Design review of an antibody Fv against serine acetyltransferase

The target is serine acetyltransferase from Flavobacteriales, an enzyme of cysteine biosynthesis. The site is mostly loops with a helical edge, and it offers several lysines along with polar side chains and exposed backbone.

Target sequence: MKKLYRNLIKLYQYVYNLFYSIFCLNNVRIFVNNHITVGLKYIKKQKTNFPHPIGIVIGQKVVLGNNCTIYQNVTIGSKDTANYKTSKYPTLGDNVTIYPNSIIIGNVTIGNNAIIGAGSLVLTDVEENSIVAGVPAKKIEKK

Starting Fv: VH: EVTLKESGPALVKPTQTLTLTCTFSGFSLTTTAEMVGWIRQPPGKALEWLANIRGDGKKFYNPSLKNRLTISKDTSKNQVVLTMTNMDPVDTATYYCARIYRFIIGVWGQGTMVTVSS VL: DIQMTQSPSSLSASVGDRVTITCLASEDEYLFVAWYQQKPGKAPKLLIYANDTLESGVPSRFSGSGSGTDYTLTISSLQPEDFATYYCQQYRYYPWTFGGGTKVEIK

Predicted structure:
């Protein structure tokens, strides 16, 4: 009885998210091709853009600023899932762009308008209006 | 070692404008990870969020109090100011300012009691 | 707006009791919920944030859980210093909203 009830709740939540992705986000792929546990209503509210919504992981405790753009195969989450009670998640400012295959983990702040270059591993804070790239990510001089 | 202290009038007449100042130390209000917020609590009642200001200057207001609230900061003085217009006896409450880090209210000021009465 | 309906509004308990306080969210969301303790004449003190993460210096007898609509604060073995009023708060969506509070009293 308890197992059936829990499975029915999970089914309801899945169906709800499926319909939300279709009708409120106008892109079912945001839900079905990704692991966005931060929440689809949050994604809508924050106006997050997904040019290629495939292979994206965004942890439940991640904070997103407004109008961020997140490309395919980006992971944003906790550095230490084994200690989830004390683990910290990234905080993104407004208008952040994260190019494909980048990993942003841990207690880091990404400043407004920052750009994360493709294939980057971000382990430290990123200054607003800056561009970072590499493994580990480092600031790139502007122009 | 983070501290915040609210200052302002203890008594305000109905229709007047309340101005509260939060003076803080132990952090700088300069980045998007830092905010200072205002929360009030009527005597014997629940907490109500009023407004936040973020280190980059972005402001967030409780829409139930729209057009009555203005929040501002002076980063060089480590101060945040809340202005609330057209005060009414129902606005009688303890007003707290608080440090908010990565959206978590972690440190509260001691609070200041504001009574709105004729 | 997300309303947080907190229950019970008050409870009586003895030292050593297991106490559970519940907040129901008005929408089925992935909320961030914080829990605060407030003693008379004092400012609130943060206990739990992000649903289940214990604030530094808070005793391990406090725990949080929940997702969707149901969020709980549990005190596994109530201590004399735990008699206070407790508030939940969601901070995922503006406006930030608090529960109505739960007063925990000595039986």
């Amino acid at each position: 009885m308890k197992k059936l009830y829990r499975n029915l709740i999970k089914l309801y939540q899945y169906v709800y998210n499926l319909f939300y992705s279709i009708f409120c986000l106008n892109n079912v792929r945001i839900f079905v091709n990704n692991h966005i546990t931060v929440g689809l209503k949050y994604i809508k509210k924050q106006k997050t853009n997904f040019p290629h919504p495939i292979g994206i992981v965004i942890g439940q405790k991640v904070v997103l600023g407004n109008n961020c753009t997140i490309y395919q195969n980006v992971t944003i989450g906790s550095k230490d899932t084994a200690n989830y009670k004390t683990s910290k998640y990234p905080t993104l400012g407004d208008n952040v762009t994260i190019y494909p295959n980048s990993i942003i983990i841990g207690n880091v702040t990404i400043g407004n308008n920052a750009i994360i270059g493709a294939g980057s591993l971000v382990l430290t804070d990123v200054e607003e209006n800056s561009i970072v790239a590499g493994v580990p990510a480092k600031k790139i001089e502007k122009k | 070692e983070v501290t915040l202290k609210e200052s302002g009038p203890a008594l305000v007449k109905p229709t007047q404008t309340l101005t509260l100042t939060c003076t803080f130390s132990g952090f700088s209000l300069t980045t998007t990870a830092e905010m200072v917020g205002w929360i009030r609590q009527p005597p014997g009642k629940a907490l109500e969020w009023l407004a936040n200001i973020r280190g980059d200057g972005k402001k967030f207001y409780n829409p139930s109090l729209k057009n009555r609230l203005t929040i501002s900061k002076d980063t060089s003085k480590n101060q945040v100011v809340l202005t609330m217009t057209n005060m009414d006896p129902v606005d009688t409450a303890t007003y707290y300012c608080a440090r908010i880090y990565r959206f978590i209210i972690g440190v509260w000021g001691q609070g200041t009691m504001v009574t709105v009465s004729s | 707006d997300i309303q947080m309906t907190q229950s019970p509004s008050s409870l009586s308990a003895s030292v050593g009791d297991r106490v559970t306080i519940t907040c129901l969210a008005s929408e089925d969301e992935y909320l961030f919920v914080a829990w605060y303790q407030q003693k008379p004449g004092k400012a609130p003190k943060l206990l739990i944030y992000a649903n289940d993460t214990l604030e530094s210096g808070v005793p391990s007898r406090f725990s949080g859980s929940g997702s969707g609509t149901d969020y709980t604060l549990t005190i596994s073995s109530l201590q004399p210093e735990d008699f206070a009023t407790y508030y939940c708060q969601q901070y995922r969506y503006y406006p930030w909203t608090f529960g109505g509070g739960t007063k925990v009293e000595i039986k």

All structures and effects on binding here are computed, not measured. Residues are numbered sequentially along each chain, without an antibody numbering scheme.

In the starting model, light-chain CDR-L1 and CDR-L3 meet the target around V38, K41, Y42 and Q60, while CDR-L2 sits by target K61. Heavy-chain CDR-H3 reaches target V63, N107 and T109, and CDR-H2 lies against target D94. Each trial makes one edit to the parent sequence, meaning the best design so far.

Trial 1 is light-chain Y30P, in CDR-L1. With it in place, the binder is predicted to underperform the parent sequence. The tyrosine rests against target G39, whereas the proline variant has no reliable placement on the target. Proline removes the aromatic ring and restricts the backbone, and either might matter in this background. The tyrosine stays.

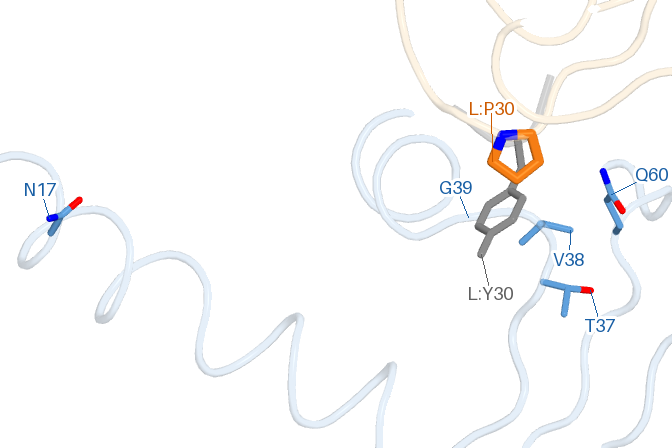
Light-chain Y30P near target T37, V38, G39 and Q60, with the old side chain in gray, the new one in orange and target residues in blue. Throughout, dashed lines are the polar contacts of just the one model drawn; a bond that most other predictions lack is treated as absent in the text.

Trial 2 is light-chain T53D, in CDR-L2. Carrying this edit, the binder is expected to bind the target more readily. The threonine hydrogen-bonds to the backbone of target K85, while the aspartate forms a salt bridge with target K61, already a partner of light-chain D52. Added negative charge beside this lysine probably outweighs the lost backbone bond and the loss, elsewhere, of the hydrogen bond from heavy-chain K58 to target N66. T53D joins the parent sequence.

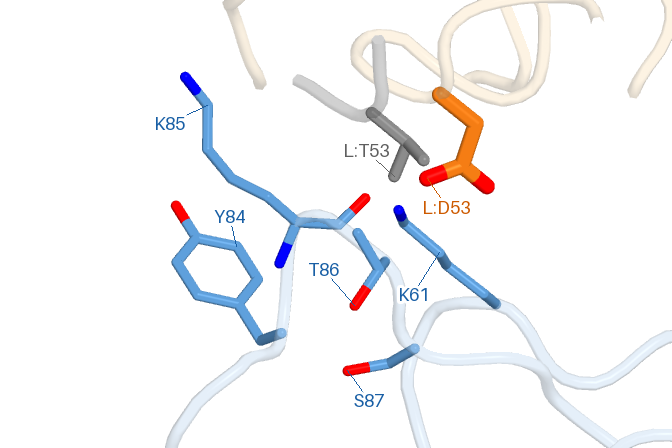
Light-chain T53D with target K61, K85, T86 and S87.

In trial 3, introducing heavy-chain R102N into CDR-H3 decreases the predicted affinity. The arginine hydrogen-bonds to target T91, N107 and T109 and to the backbone of target Y89 and V108, and it lies along N107. The variant cannot be positioned with confidence. Asparagine is polar but neutral and much shorter, so it plausibly cannot span these loops. The edit is dropped.

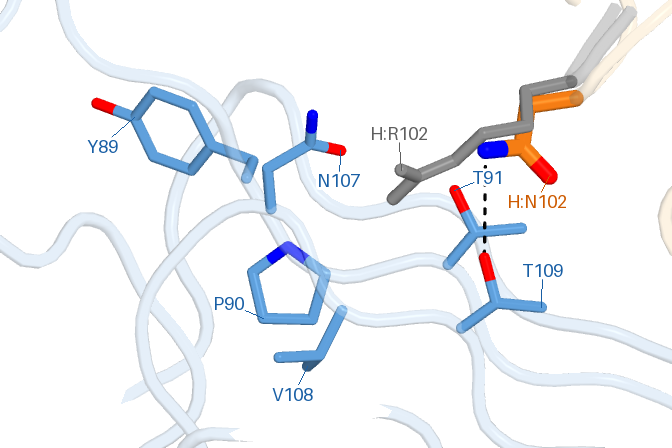
Heavy-chain R102N among target Y89, T91, N107, V108 and T109.

Trial 4 is heavy-chain R102I. Against the target, this variant is predicted to perform far worse than the parent sequence. No dependable bound structure emerges, but isoleucine's branched hydrocarbon side chain cannot replace the arginine's hydrogen bonds to the target loops around T91 and N107, which is a likely cause. The arginine remains.

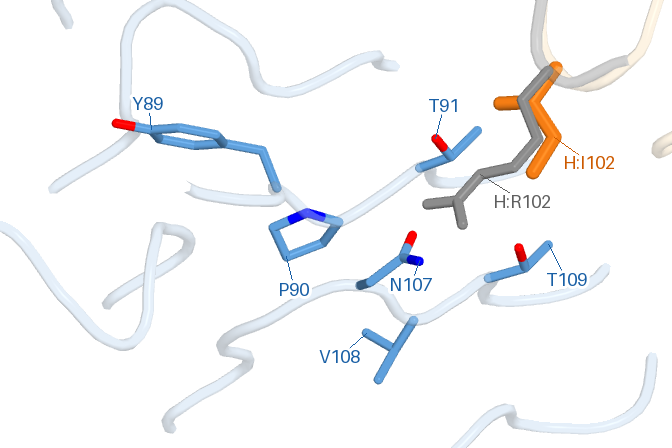
Heavy-chain R102I laid onto the earlier design's pose, with target Y89, T91, N107 and T109.

Trial 5 is light-chain R92Q, in CDR-L3. For this variant, the computed affinity declines. The arginine donates hydrogen bonds to the backbone of target V38 and Q60 and leans on target Y42. Where the glutamine variant sits is uncertain, though a shorter, uncharged side chain may be less able to reach and hold those carbonyls. The parent sequence is unchanged.

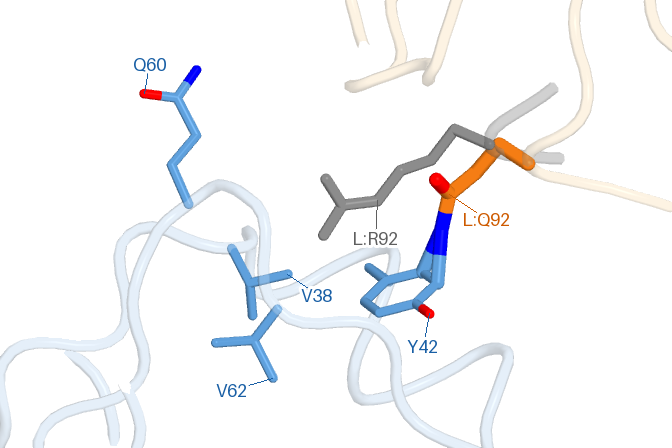
Light-chain R92Q beside target V38, Y42, Q60 and V62.

In trial 6, light-chain D53E is expected to leave the binder about as able to bind the target as before. Glutamate keeps the salt bridge with target K61 and adds one with target K88, and heavy-chain K58 regains its hydrogen bond to target N66. The extra contacts bring no clear benefit, which suggests that negative charge near target K61 matters more than side-chain length. The aspartate is retained.

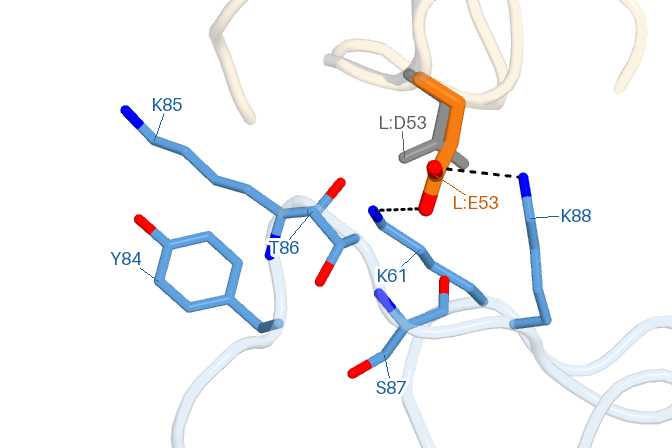
Light-chain D53E with target K61, K85, S87 and K88.

Trial 7 is heavy-chain R102Q. With it in place, the modelled binder falls far short of the parent sequence. The arginine's network across target Y89, T91 and N107 to T109 has no trustworthy counterpart in the variant, whose placement is unresolved. Glutamine is longer than asparagine yet fares worse, so extra reach in a neutral amide seems insufficient. The edit is set aside.

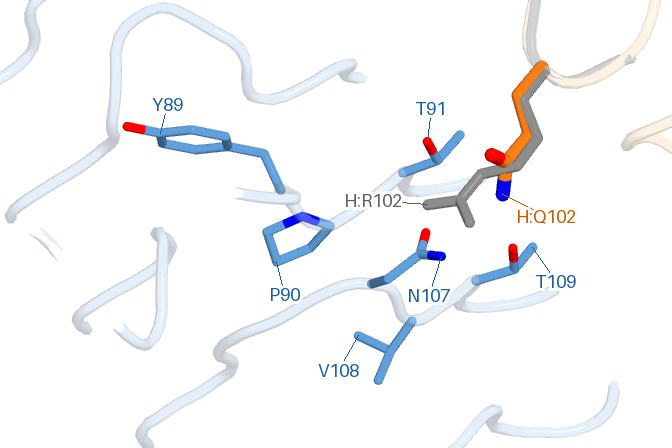
Heavy-chain R102Q laid onto the earlier design's pose, with target Y89, T91, N107 and T109.

Trial 8 is heavy-chain T32S, in CDR-H1. So edited, the binder is predicted to bind the target more readily. Threonine only presses against target N112, whereas serine hydrogen-bonds to it. Removing the methyl group may let the hydroxyl turn toward the asparagine. The gain comes even though heavy-chain K58 loses its salt bridge with target D94. T32S is carried forward alongside light-chain T53D.

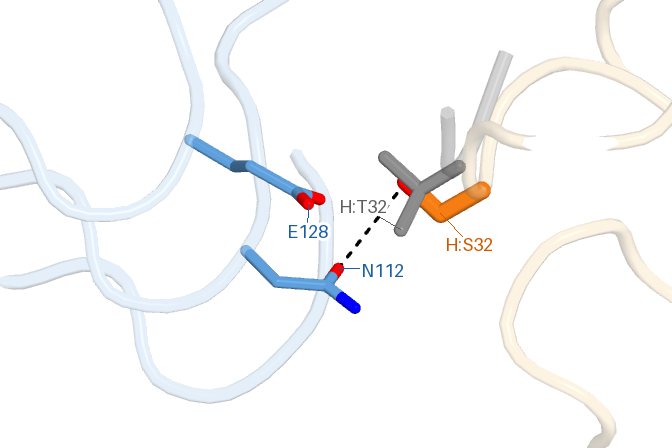
Heavy-chain T32S next to target N112 and E128.

In trial 9, introducing light-chain Y30P into the updated parent sequence leaves the predicted affinity essentially unchanged. Here the tyrosine touches and hydrogen-bonds to target Q60. Proline gives up that bond but sits against target V38 and Q60, and heavy-chain K58 recovers its salt bridge with target D94. The contrast with trial 1 suggests that the cost of this edit depends on the rest of the design, though the contacts do not establish why. The tyrosine is kept.

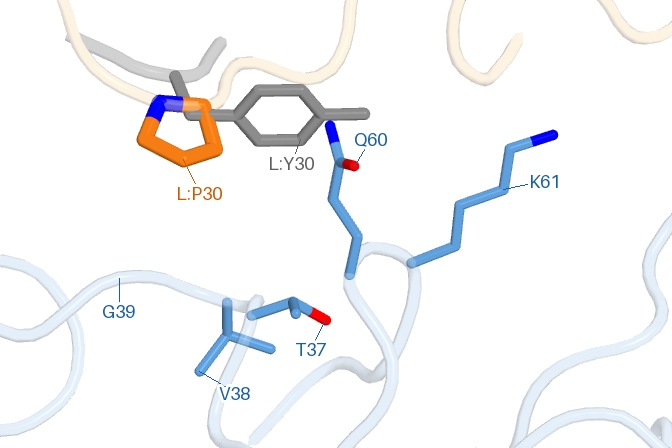
Light-chain Y30P with target T37, V38, G39, Q60 and K61.

Trial 10 is heavy-chain R102K. Against the target, this variant is computed to perform on par with the parent sequence. Lysine preserves the hydrogen bonds to target N107 and T109 and the contact with target T91, giving up only the packing against N107. Set beside asparagine, isoleucine and glutamine, it points to a need for a long, positively charged hydrogen-bond donor. With no gain, the arginine stays.

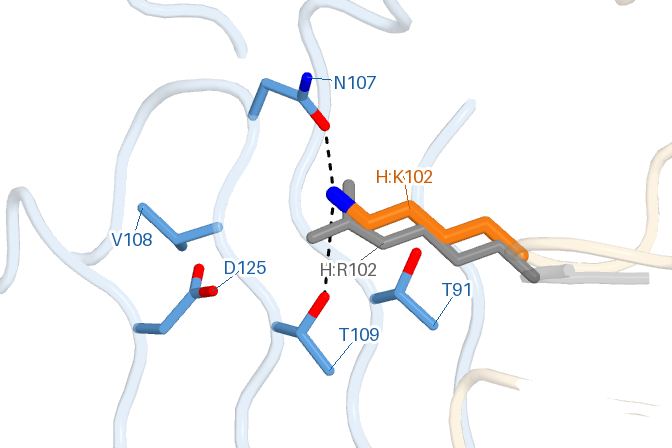
Heavy-chain R102K among target T91, N107, V108, T109 and D125.

Trial 11 is light-chain Y93Q, in CDR-L3. For this variant, the modelled affinity falls. The tyrosine lies against Y42 and K45 on the target helix, while glutamine keeps only the K45 contact. A broad aromatic ring probably covers the target tyrosine in a way that a flexible amide cannot. The edit is not kept.

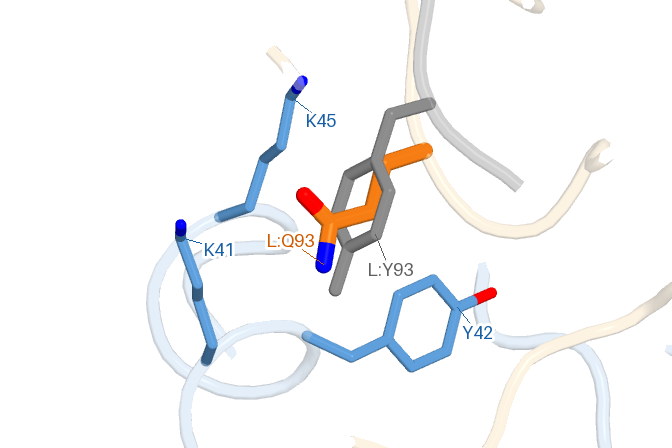
Light-chain Y93Q beside target K41, Y42 and K45.

In trial 12, light-chain R92F is predicted to leave the binder far less able to bind the target. The arginine hydrogen-bonds to the backbone of target V38 and contacts target Y42, and the variant yields no convincing bound arrangement. Phenylalanine could in principle pack against a tyrosine, but its rigid ring offers backbone carbonyls neither a donor nor a charge, so bulk alone appears inadequate. The parent sequence stands.

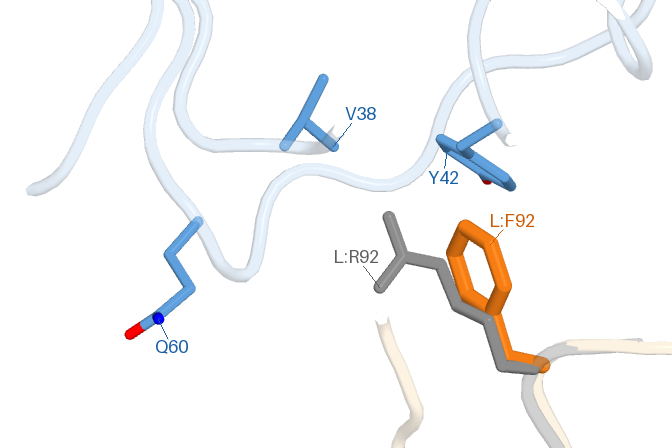
Light-chain R92F laid onto the earlier design's pose, with target V38, Y42 and Q60.

Trial 13 is heavy-chain S32K. With it in place, the binder is expected to underperform the parent sequence by a wide margin. Serine hydrogen-bonds to target N112, but the lysine variant's model is too uncertain to assign contacts. Since serine also outperforms threonine, limited room is a reasonable explanation, although the new charge may contribute. The serine remains.

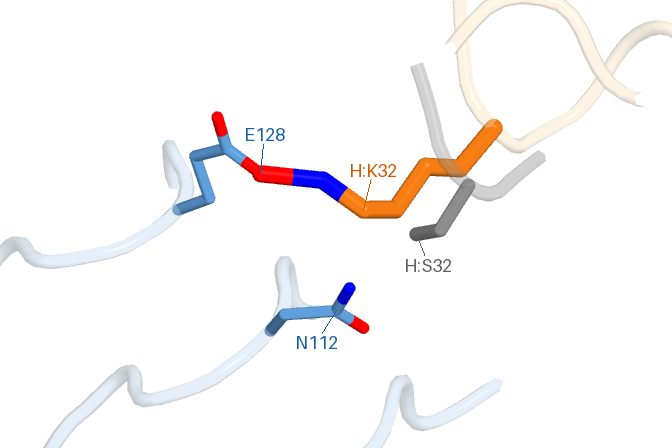
Heavy-chain S32K next to target N112 and E128.

Trial 14 is light-chain F32L, in CDR-L1. Carrying it, the binder is predicted to bind the target far more readily. Phenylalanine contacts target K61 and V63 and leucine only K61, so the local contacts do not explain the gain.

The surroundings shift, however. Light-chain Y30 trades its packing against target Q60 for target T37 and V38, and light-chain R92 loses its hydrogen bond to the V38 backbone. Heavy-chain K58 regains its salt bridge with target D94, and heavy-chain D56 no longer sits close to that like charge. The smaller side chain may let the whole Fv settle more comfortably. F32L enters the parent sequence.

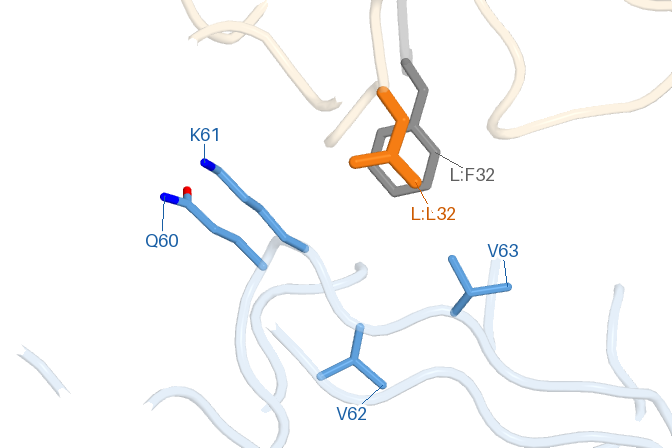
Light-chain F32L with target Q60, K61, V62 and V63.

In trial 15, introducing heavy-chain R102L lowers the computed affinity. Leucine rests against target T91 and T109 but makes none of the arginine's hydrogen bonds to those residues, to target N107 or to the nearby backbone. Light-chain R92 also loses contact with target V38, while light-chain Y30 picks up target Q60. Nonpolar packing seems a poor substitute for a charged donor in this polar patch. The edit is dropped.

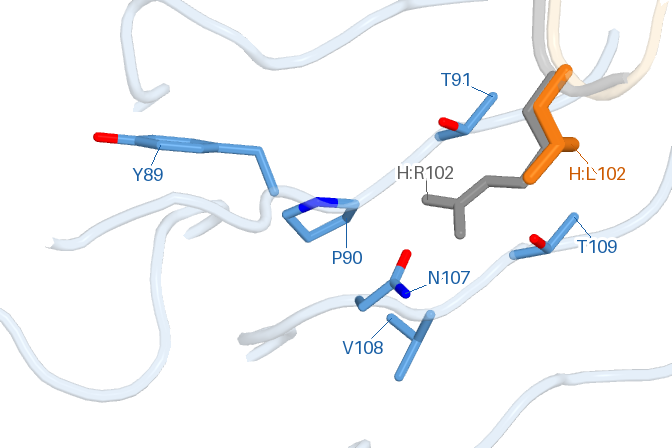
Heavy-chain R102L among target Y89, T91, N107, V108 and T109.

Trial 16 is light-chain R92Q, now on the background containing light-chain F32L. Against the target, it is predicted to perform far worse than the parent sequence. The arginine here lies against target V38 and Y42 and hydrogen-bonds to the backbone of target Q60 and V62. Glutamine retains only the Y42 contact, and light-chain Y30 leaves target T37, V38 and G39 for Q60. The arginine may therefore help position the neighbouring loop as well as grip the target backbone, and it is retained.

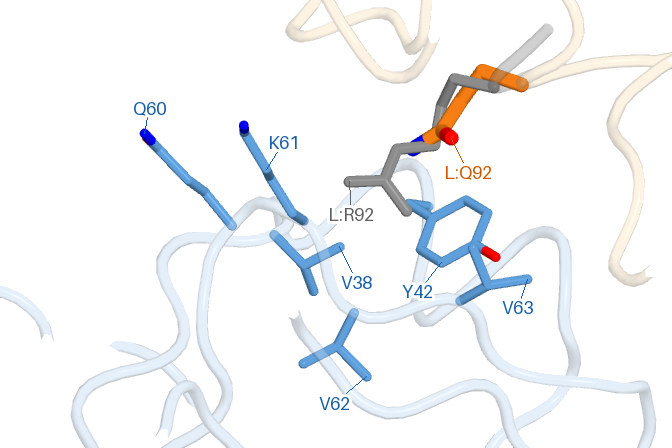
Light-chain R92Q beside target V38, Y42, Q60 and V62.

The best design overall is the trial 14 variant, which combines heavy-chain T32S with light-chain F32L and T53D. Its predicted binding is far better than that of the starting Fv, and its interface is modelled with confidence.

Final Fv: VH: EVTLKESGPALVKPTQTLTLTCTFSGFSLTTSAEMVGWIRQPPGKALEWLANIRGDGKKFYNPSLKNRLTISKDTSKNQVVLTMTNMDPVDTATYYCARIYRFIIGVWGQGTMVTVSS VL: DIQMTQSPSSLSASVGDRVTITCLASEDEYLLVAWYQQKPGKAPKLLIYANDDLESGVPSRFSGSGSGTDYTLTISSLQPEDFATYYCQQYRYYPWTFGGGTKVEIK

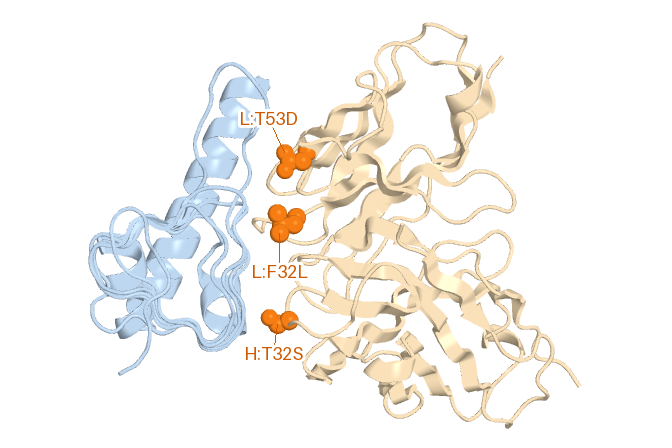
The whole final complex, with the target in pale blue, the binder in pale orange and the side chains that differ from the start as orange spheres.

Against this target, the predictions favor long, positively charged donors at heavy-chain 102 and light-chain 92, both of which face loop backbone. Arginine or lysine serves at heavy-chain 102, by target T91, N107 and T109, while asparagine, glutamine, isoleucine and leucine are best avoided. At light-chain 92, arginine is preferred to glutamine or phenylalanine.

They also favor an acidic residue at light-chain 53 to pair with target K61, leucine over phenylalanine at light-chain 32, and tyrosine over glutamine at light-chain 93 against target Y42. Heavy-chain 32 does best with a small serine that can hydrogen-bond to target N112, and lysine should be avoided there. Light-chain 30 is less clear-cut, but tyrosine is the safer choice, since proline at best matches it.